# Tuning a minibinder against a DUF3168 protein

The target was a DUF3168 domain-containing protein from Hyphomicrobiales. Its binding site spanned several β-strands and neighbouring loops, against which a 64-residue minibinder laid two helices.

Target sequence: MALKLVVDAVEARLAAYWNGRTDIYGLNEPLEGDPPKDAQGKPKPFLQVTFPVANSRQLTIGAPGDNWWREEGAIRIEINMRRASGTAEGLTWADELAALFRGKEFGGVQTFAPSSPVQDPNNDAGNYYVLSFAIPYQADIRG

Starting binder: SREERRREDREWLMWMARLYANDYKQGKLTDEEYDQFVRFILNQAREKGLDPEFFRKYLEELLQ

Backbone model:
């Protein structure tokens, strides 16, 4: 389970960069029900952000409540593109999002090298291609 | 269930291992970046009650 500090920092960084380009669904605002549609009922592209793995460990030995802890985990970015649009824009978006998180430090979170994107063959929601990639992270917290 | 969660974690970590090993073989990661990832995988496996030695061997096989 990812800490709220991590979720908030990651999702805020993504939202600020993306600036409304698409809908973004994460733990703070999850996708509920069907994928988004435009005013004509056609599918819209969107991002999902998940935190599939996380753990915390104690780094220091001190008094209770006076230790440093490290959360380590992974961020998964899903890029949901309209199938009719082809893959070129999705790959460009993946490059942008990987660069946004490659080796960065923000809001108490350190991110490491992202993976390359891969197509998710199990997303059969009709008119979408899904590209996914992962980013390892750590966050040090006092407690 | 705990066993279902362990299976999901194992599949997710194996997915990451395949991505990162492939990127490393293609020269897309420095040795330091890949070493960081290997440490991440082994730490996650340990903390999730999975066998780190399985992942070490899996990564070795993927690099061949």
């Amino acid at each position: 389970m990812a800490l709220k500090l991590v979720v908030d920092a990651v999702e805020a960084r993504l939202a600020a960069y993306w600036n409304g380009r698409t809908d973004i669904y994460g733990l703070n605002e999850p996708l509920e029900g069907d994928p988004p549609k435009d005013a004509q009922g056609k599918p819209k592209p969107f991002l999902q952000v998940t935190f599939p793995v996380a753990n915390s460990r104690q780094l220091t030995i001190g008094a209770p409540g006076d230790n440093w802890w490290r959360e380590e985990g992974a961020i998964r970015i899903e890029i949901n593109m309209r199938r009719a649009s082809g893959t070129a824009e999705g790959l460009t978006w993946a490059d942008e999002l990987a660069a946004l998180f490659r080796g960065k430090e923000f809001g108490g979170v350190q991110t490491f090298a992202p993976s390359s994107p891969v197509q998710d063959p199990n997303n059969d929601a009709g008119n979408y291609y899904v590209l996914s990639f992962a980013i390892p992270y750590q966050a040090d917290i006092r407690g | 269930s705990r066993e279902e969660r362990r299976r999901e974690d194992r599949e997710w970590l194996m997915w990451m291992a395949r991505l990162y090993a492939n990127d490393y073989k293609q020269g897309k990661l420095t040795d330091e970046e890949y070493d960081q990832f290997v440490r991440f995988i082994l730490n996650q496996a340990r903390e999730k009650g999975l066998d780190p030695e399985f992942f070490r061997k899996y990564l070795e096989e993927l690099l061949q």

All structures and binding effects here were computed, and none was measured. Each mutant was made from the template, the best design up to that point, and compared with it. Mutated positions always belong to the binder, and the residues they touch to the target.

## Mutant 1

The first mutation was F to W at position 40, in helix 2, where phenylalanine rested on target G73 and P136. Computed binding went down. The indole added contacts with V53 and A74 and a hydrogen bond to the G73 backbone, but binder W12, W15 and M16 each lost a contact. The larger ring may have unsettled the packing of helix 1.

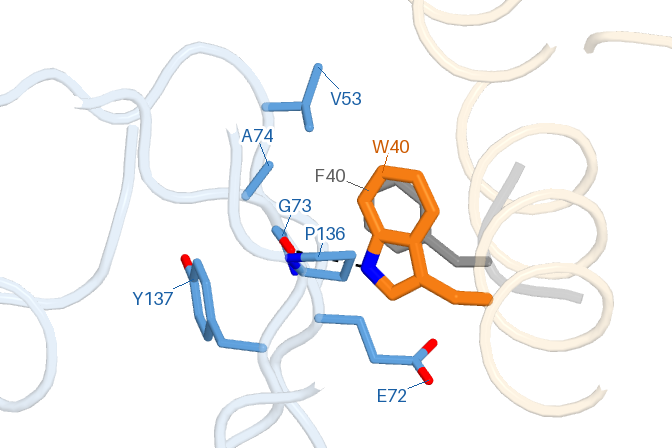
F to W at position 40 near G73, A74 and P136, with the old side chain gray, the new one orange and target residues blue. These views use one predicted model apiece and draw its polar contacts as dashes; only those that persist from model to model count as bonds in the text.

## Mutant 2

D to L at position 23 came with E to L at position 47. The aspartate had hydrogen-bonded to the side chain and backbone of target S116, and the glutamate had leaned on N55. Predicted affinity decreased sharply, and no reliable pose emerged. Leucine cannot replace those hydrogen bonds, a plausible cause, although neither mutation was tested alone.

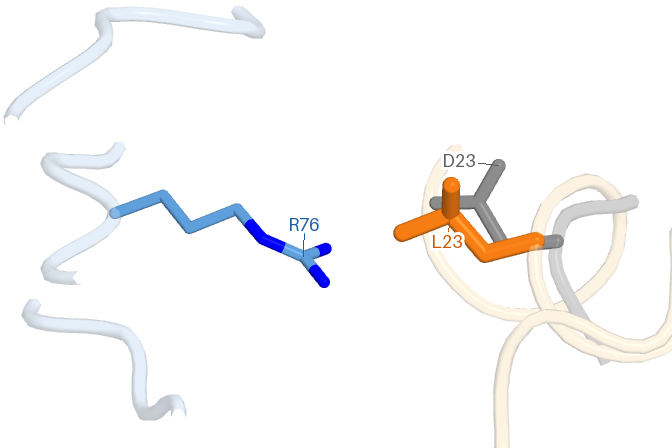
D to L at position 23, with target R76 and the old binder overlaid on the new pose.

## Mutant 3

F to E at position 40 replaced the ring lying on target G73 and P136 with a carboxylate. This was predicted to diminish binding greatly. The binder could not be placed with confidence, perhaps because burying a charge on that nonpolar patch is costly.

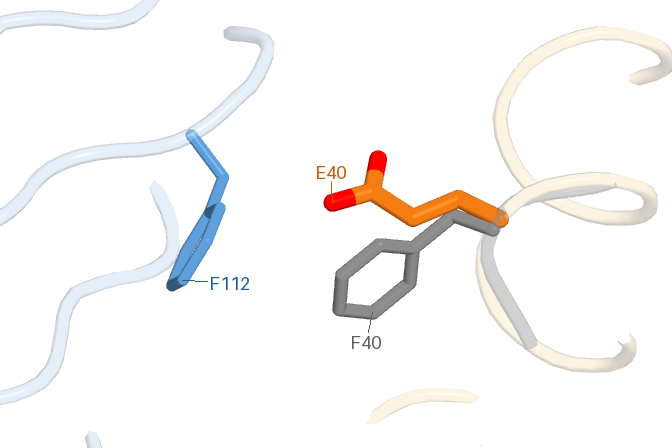
F to E at position 40, with target F112 and the old binder overlaid on the new pose.

## Mutant 4

F to S at position 40 exchanged the same ring for a small polar group. Computed binding went down steeply, leaving the pose uncertain. Serine was probably too short to cover target G73 and P136.

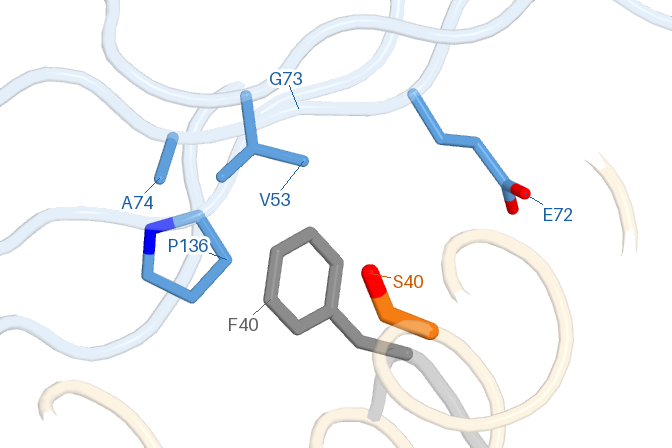
F to S at position 40 beside target G73, A74 and P136.

## Mutant 5

This mutant combined D to V at position 23 with Q to M at position 44. Binder D23 had hydrogen-bonded to target S116, and Q44 to N55 and the E72 backbone. There was a large decrease in predicted affinity, with no trustworthy pose. Each helix gave up a polar attachment, and either loss could have been responsible.

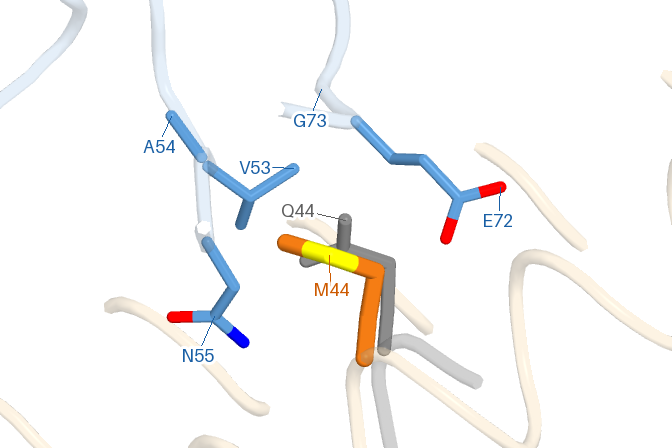
Q to M at position 44 near target N55 and E72.

## Mutant 6

F to Y at position 40 added a hydroxyl to the ring covering target G73 and P136. That small addition was predicted to diminish binding severely. With no dependable pose I can only infer a reason: the patch may have lacked room or a partner for the hydroxyl.

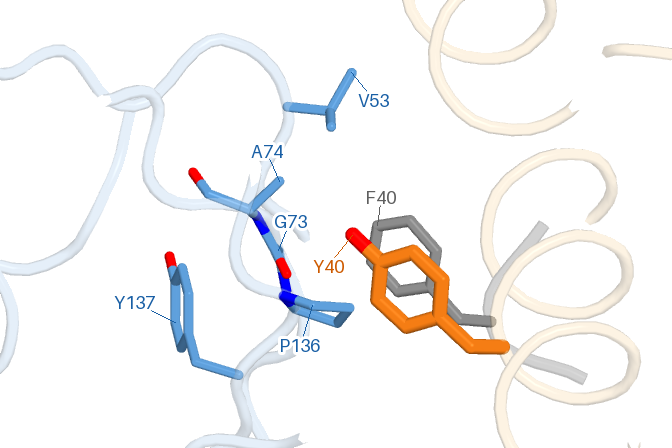
F to Y at position 40 among target G73, P136 and Y137.

## Mutant 7

Y to N at position 20 accompanied N to T at position 43. The tyrosine, in helix 1, had hydrogen-bonded to the backbones of target A113, S115 and A134 while nestling against P114, S115 and P136. Binder N43 had only grazed R57 and E72. Computed binding went far down, and the pose was unresolved. Losing the tyrosine seemed the likelier cause, though the pairing left that unproven.

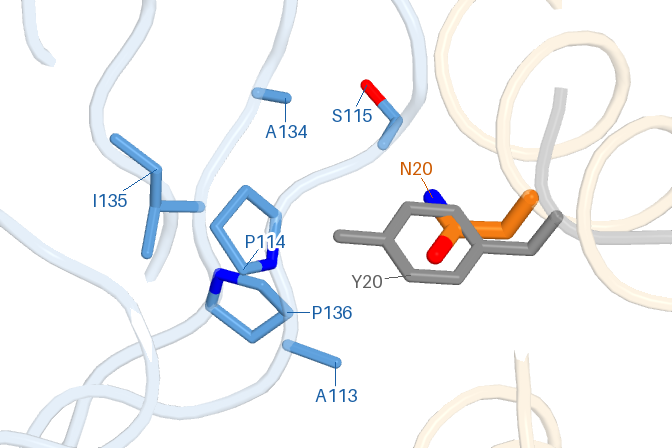
Y to N at position 20 near target A113, S115 and A134.

## Mutant 8

Q to Y at position 36 changed a helix 2 residue that lay against target F112. Predicted affinity decreased markedly, and the binder found no convincing placement. Neighbouring aromatic rings can pack well, so the original contact did not explain this result.

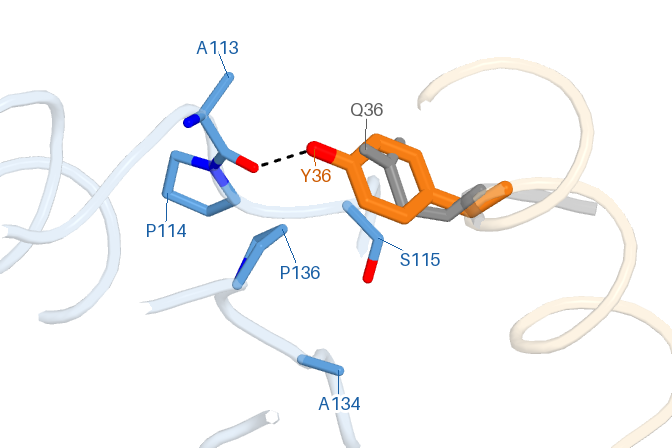
Q to Y at position 36, with target A113, P114 and P136 and the old binder overlaid on the new pose.

## Mutant 9

L to N at position 19 replaced a helix 1 leucine that sat on target S115 and V118. Computed binding went up, and this mutant became the template. The asparagine only brushed those residues, while binder W12 gained a contact with A134. A polar side chain may have suited the loop's edge, but the contacts offered no clear explanation.

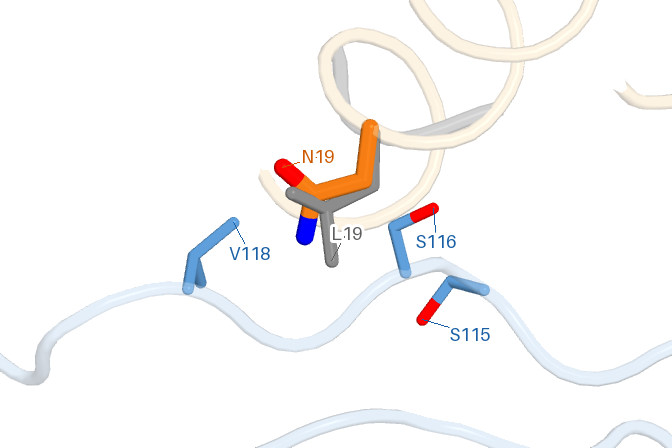
L to N at position 19 beside target S115, S116 and V118.

## Mutant 10

W to A at position 12 was paired with F to T at position 40. The tryptophan had covered target P52, V53, R76 and A134, and the phenylalanine G73 and P136. Together the mutations were predicted to diminish binding drastically, and no credible pose remained. Stripping a ring from each helix probably removed too much buried surface, though their shares could not be separated.

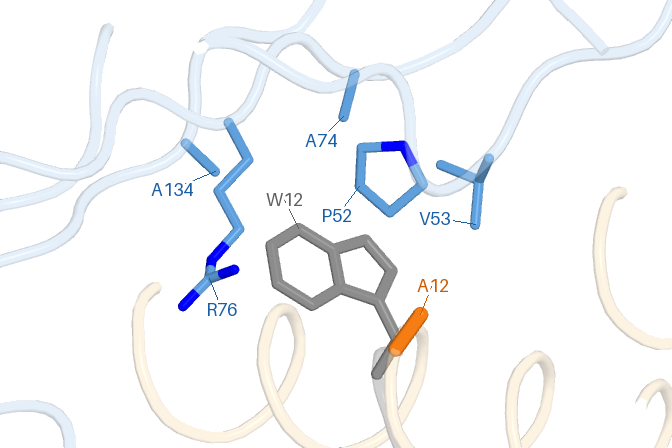
W to A at position 12 near target P52, V53 and R76.

## Mutant 11

F to W at position 40, over target G73 and P136, was tried again, now alongside binder N19. Predicted affinity decreased, this time by a wide margin. The indole kept both contacts, reached A74 and hydrogen-bonded to the G73 backbone, but binder D23 lost its packing against S116. Again, extra bulk seemed to come at the expense of helix 1.

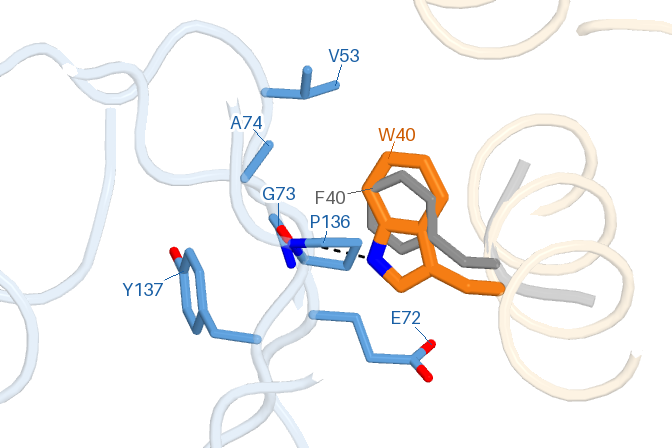
F to W at position 40 among target G73, A74 and P136.

## Mutant 12

W to S at position 15 replaced a helix 1 indole lying across target V118 and F133. Computed binding went down heavily, and the binder's placement became unreliable. Serine presumably could not span those hydrophobic residues.

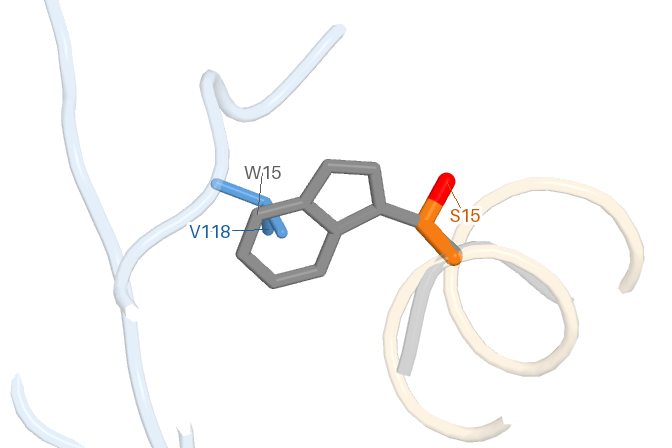
W to S at position 15, with target V118 and the old binder overlaid on the new pose.

## Mutant 13

F to I at position 40 substituted a branched aliphatic chain for the ring on target G73 and P136. A steep decrease in predicted affinity followed. Isoleucine touched F112 instead, binder W12 lost A134, and binder E33 lost its salt bridge to R102. Hydrophobicity alone was apparently insufficient without phenylalanine's flat shape and reach.

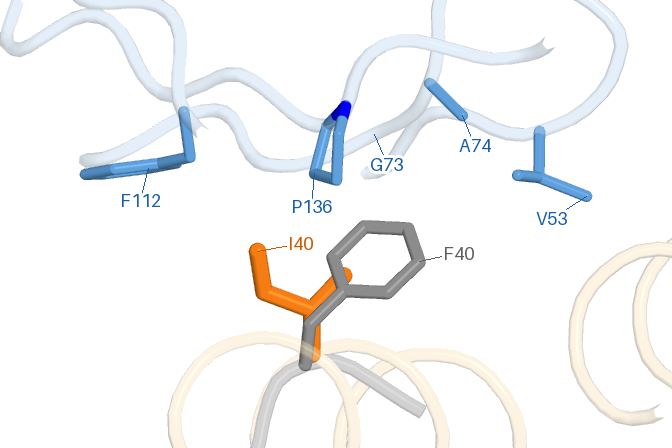
F to I at position 40 with target G73, F112 and P136.

## Mutant 14

E to M at position 47 and K to S at position 48 altered neighbours in helix 2. The glutamate had touched target N55, and the lysine had hydrogen-bonded to the A54 backbone. The pair was predicted to boost binding, and both joined N19 in the template.

Methionine lay along N55, S56 and R57, while serine hydrogen-bonded to N55. Elsewhere, binder D9, W12 and W15 gained contacts with V53, A74 and S132, respectively. A flexible nonpolar chain beside a short polar one may have fitted this strand more closely, but neither mutation could be credited alone.

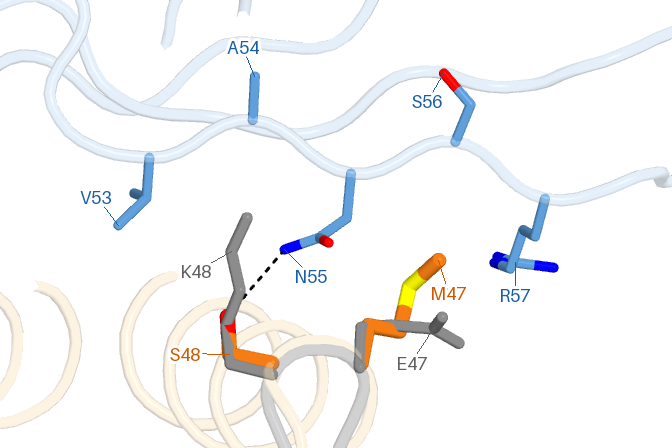
E to M at position 47 and K to S at position 48 along target A54, N55, S56 and R57.

## Mutant 15

Y to L at position 20 replaced the tyrosine that linked the backbones of target A113, S115 and A134. Computed binding went down sharply, with no well-defined pose. Leucine offers neither a hydroxyl nor a flat ring, so it probably sacrificed both the hydrogen bonds and the fit against P114 and P136.

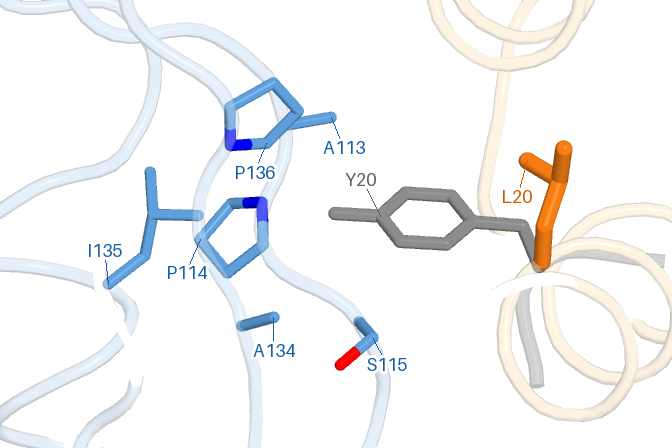
Y to L at position 20 near target P114, S115 and P136.

## Mutant 16

Y to M at position 20 swapped that same backbone-bonding tyrosine for a flexible thioether. Predicted affinity decreased, though less than with leucine. Methionine touched only target S115 and made none of the hydrogen bonds. Binder M16 traded A74 for P136, while binder W12 lost R76 and W15 lost S132. Flexibility may have allowed a partial fit that branched leucine could not achieve.

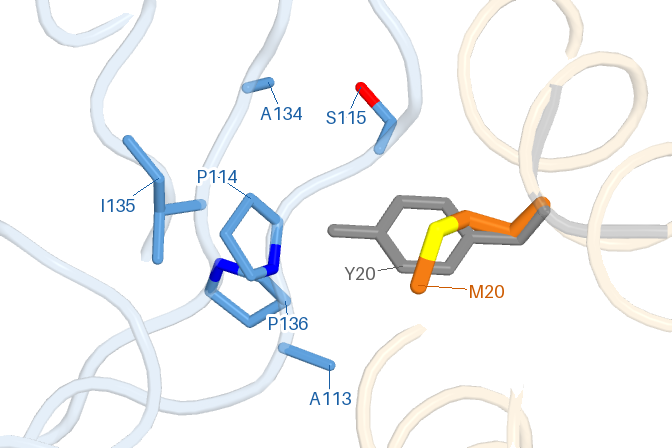
Y to M at position 20 beside target A113, S115 and A134.

## Mutant 17

W to F at position 12 changed the helix 1 ring touching target P52, V53, A74, R76 and A134. Predicted affinity increased, and the mutation was kept. Phenylalanine retained P52, V53 and A74, while binder W15 took over R76 and A134. The smaller ring probably gave the nearby tryptophan room to settle onto the strands.

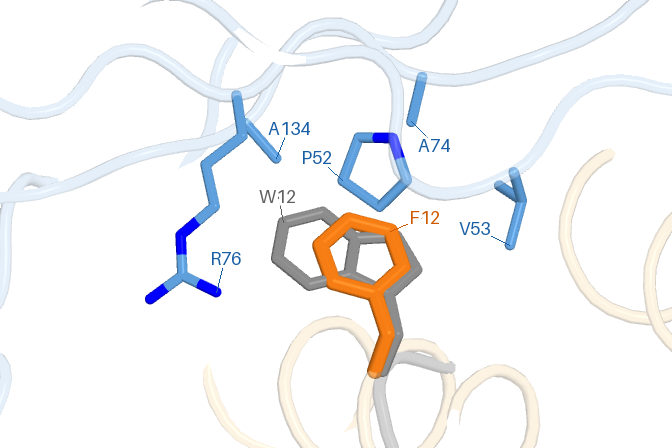
W to F at position 12 among target P52, V53, A74, R76 and A134.

## The final design and what the target wanted

Mutant 17 was the best overall. It carried W to F at position 12, L to N at position 19, E to M at position 47 and K to S at position 48. Its computed binding was far above that of the starting binder, and its interface was modelled with confidence.

Final binder: SREERRREDREFLMWMARNYANDYKQGKLTDEEYDQFVRFILNQARMSGLDPEFFRKYLEELLQ

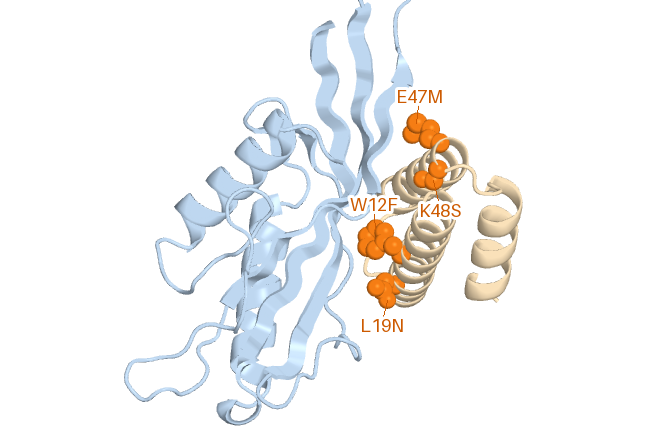
The final complex, with the target pale blue, the binder pale orange and side chains that differ from the start as orange spheres.

The predictions favored an aromatic core with closely matched ring sizes. Binder F40 suited target G73 and P136 better than every replacement tried. Binder Y20 supplied both ring packing and hydrogen bonds to the target backbone, and W15 covered the surface around target V118 and F133. At position 12, phenylalanine was preferred to tryptophan.

Around that core, they favored asparagine over leucine at position 19, and the binder pair M47 and S48 along the strand bearing target N55. The polar links from binder D23 to S116, Q44 to N55 and E72, and E33 to R102 looked worth keeping, although D23 and Q44 were changed only in double mutants and E33 was never mutated. The changes to avoid were replacing F40 or Y20, shrinking W15 to serine and putting tyrosine at position 36, and probably also trading the hydrogen bonds of D23 or Q44 for nonpolar side chains.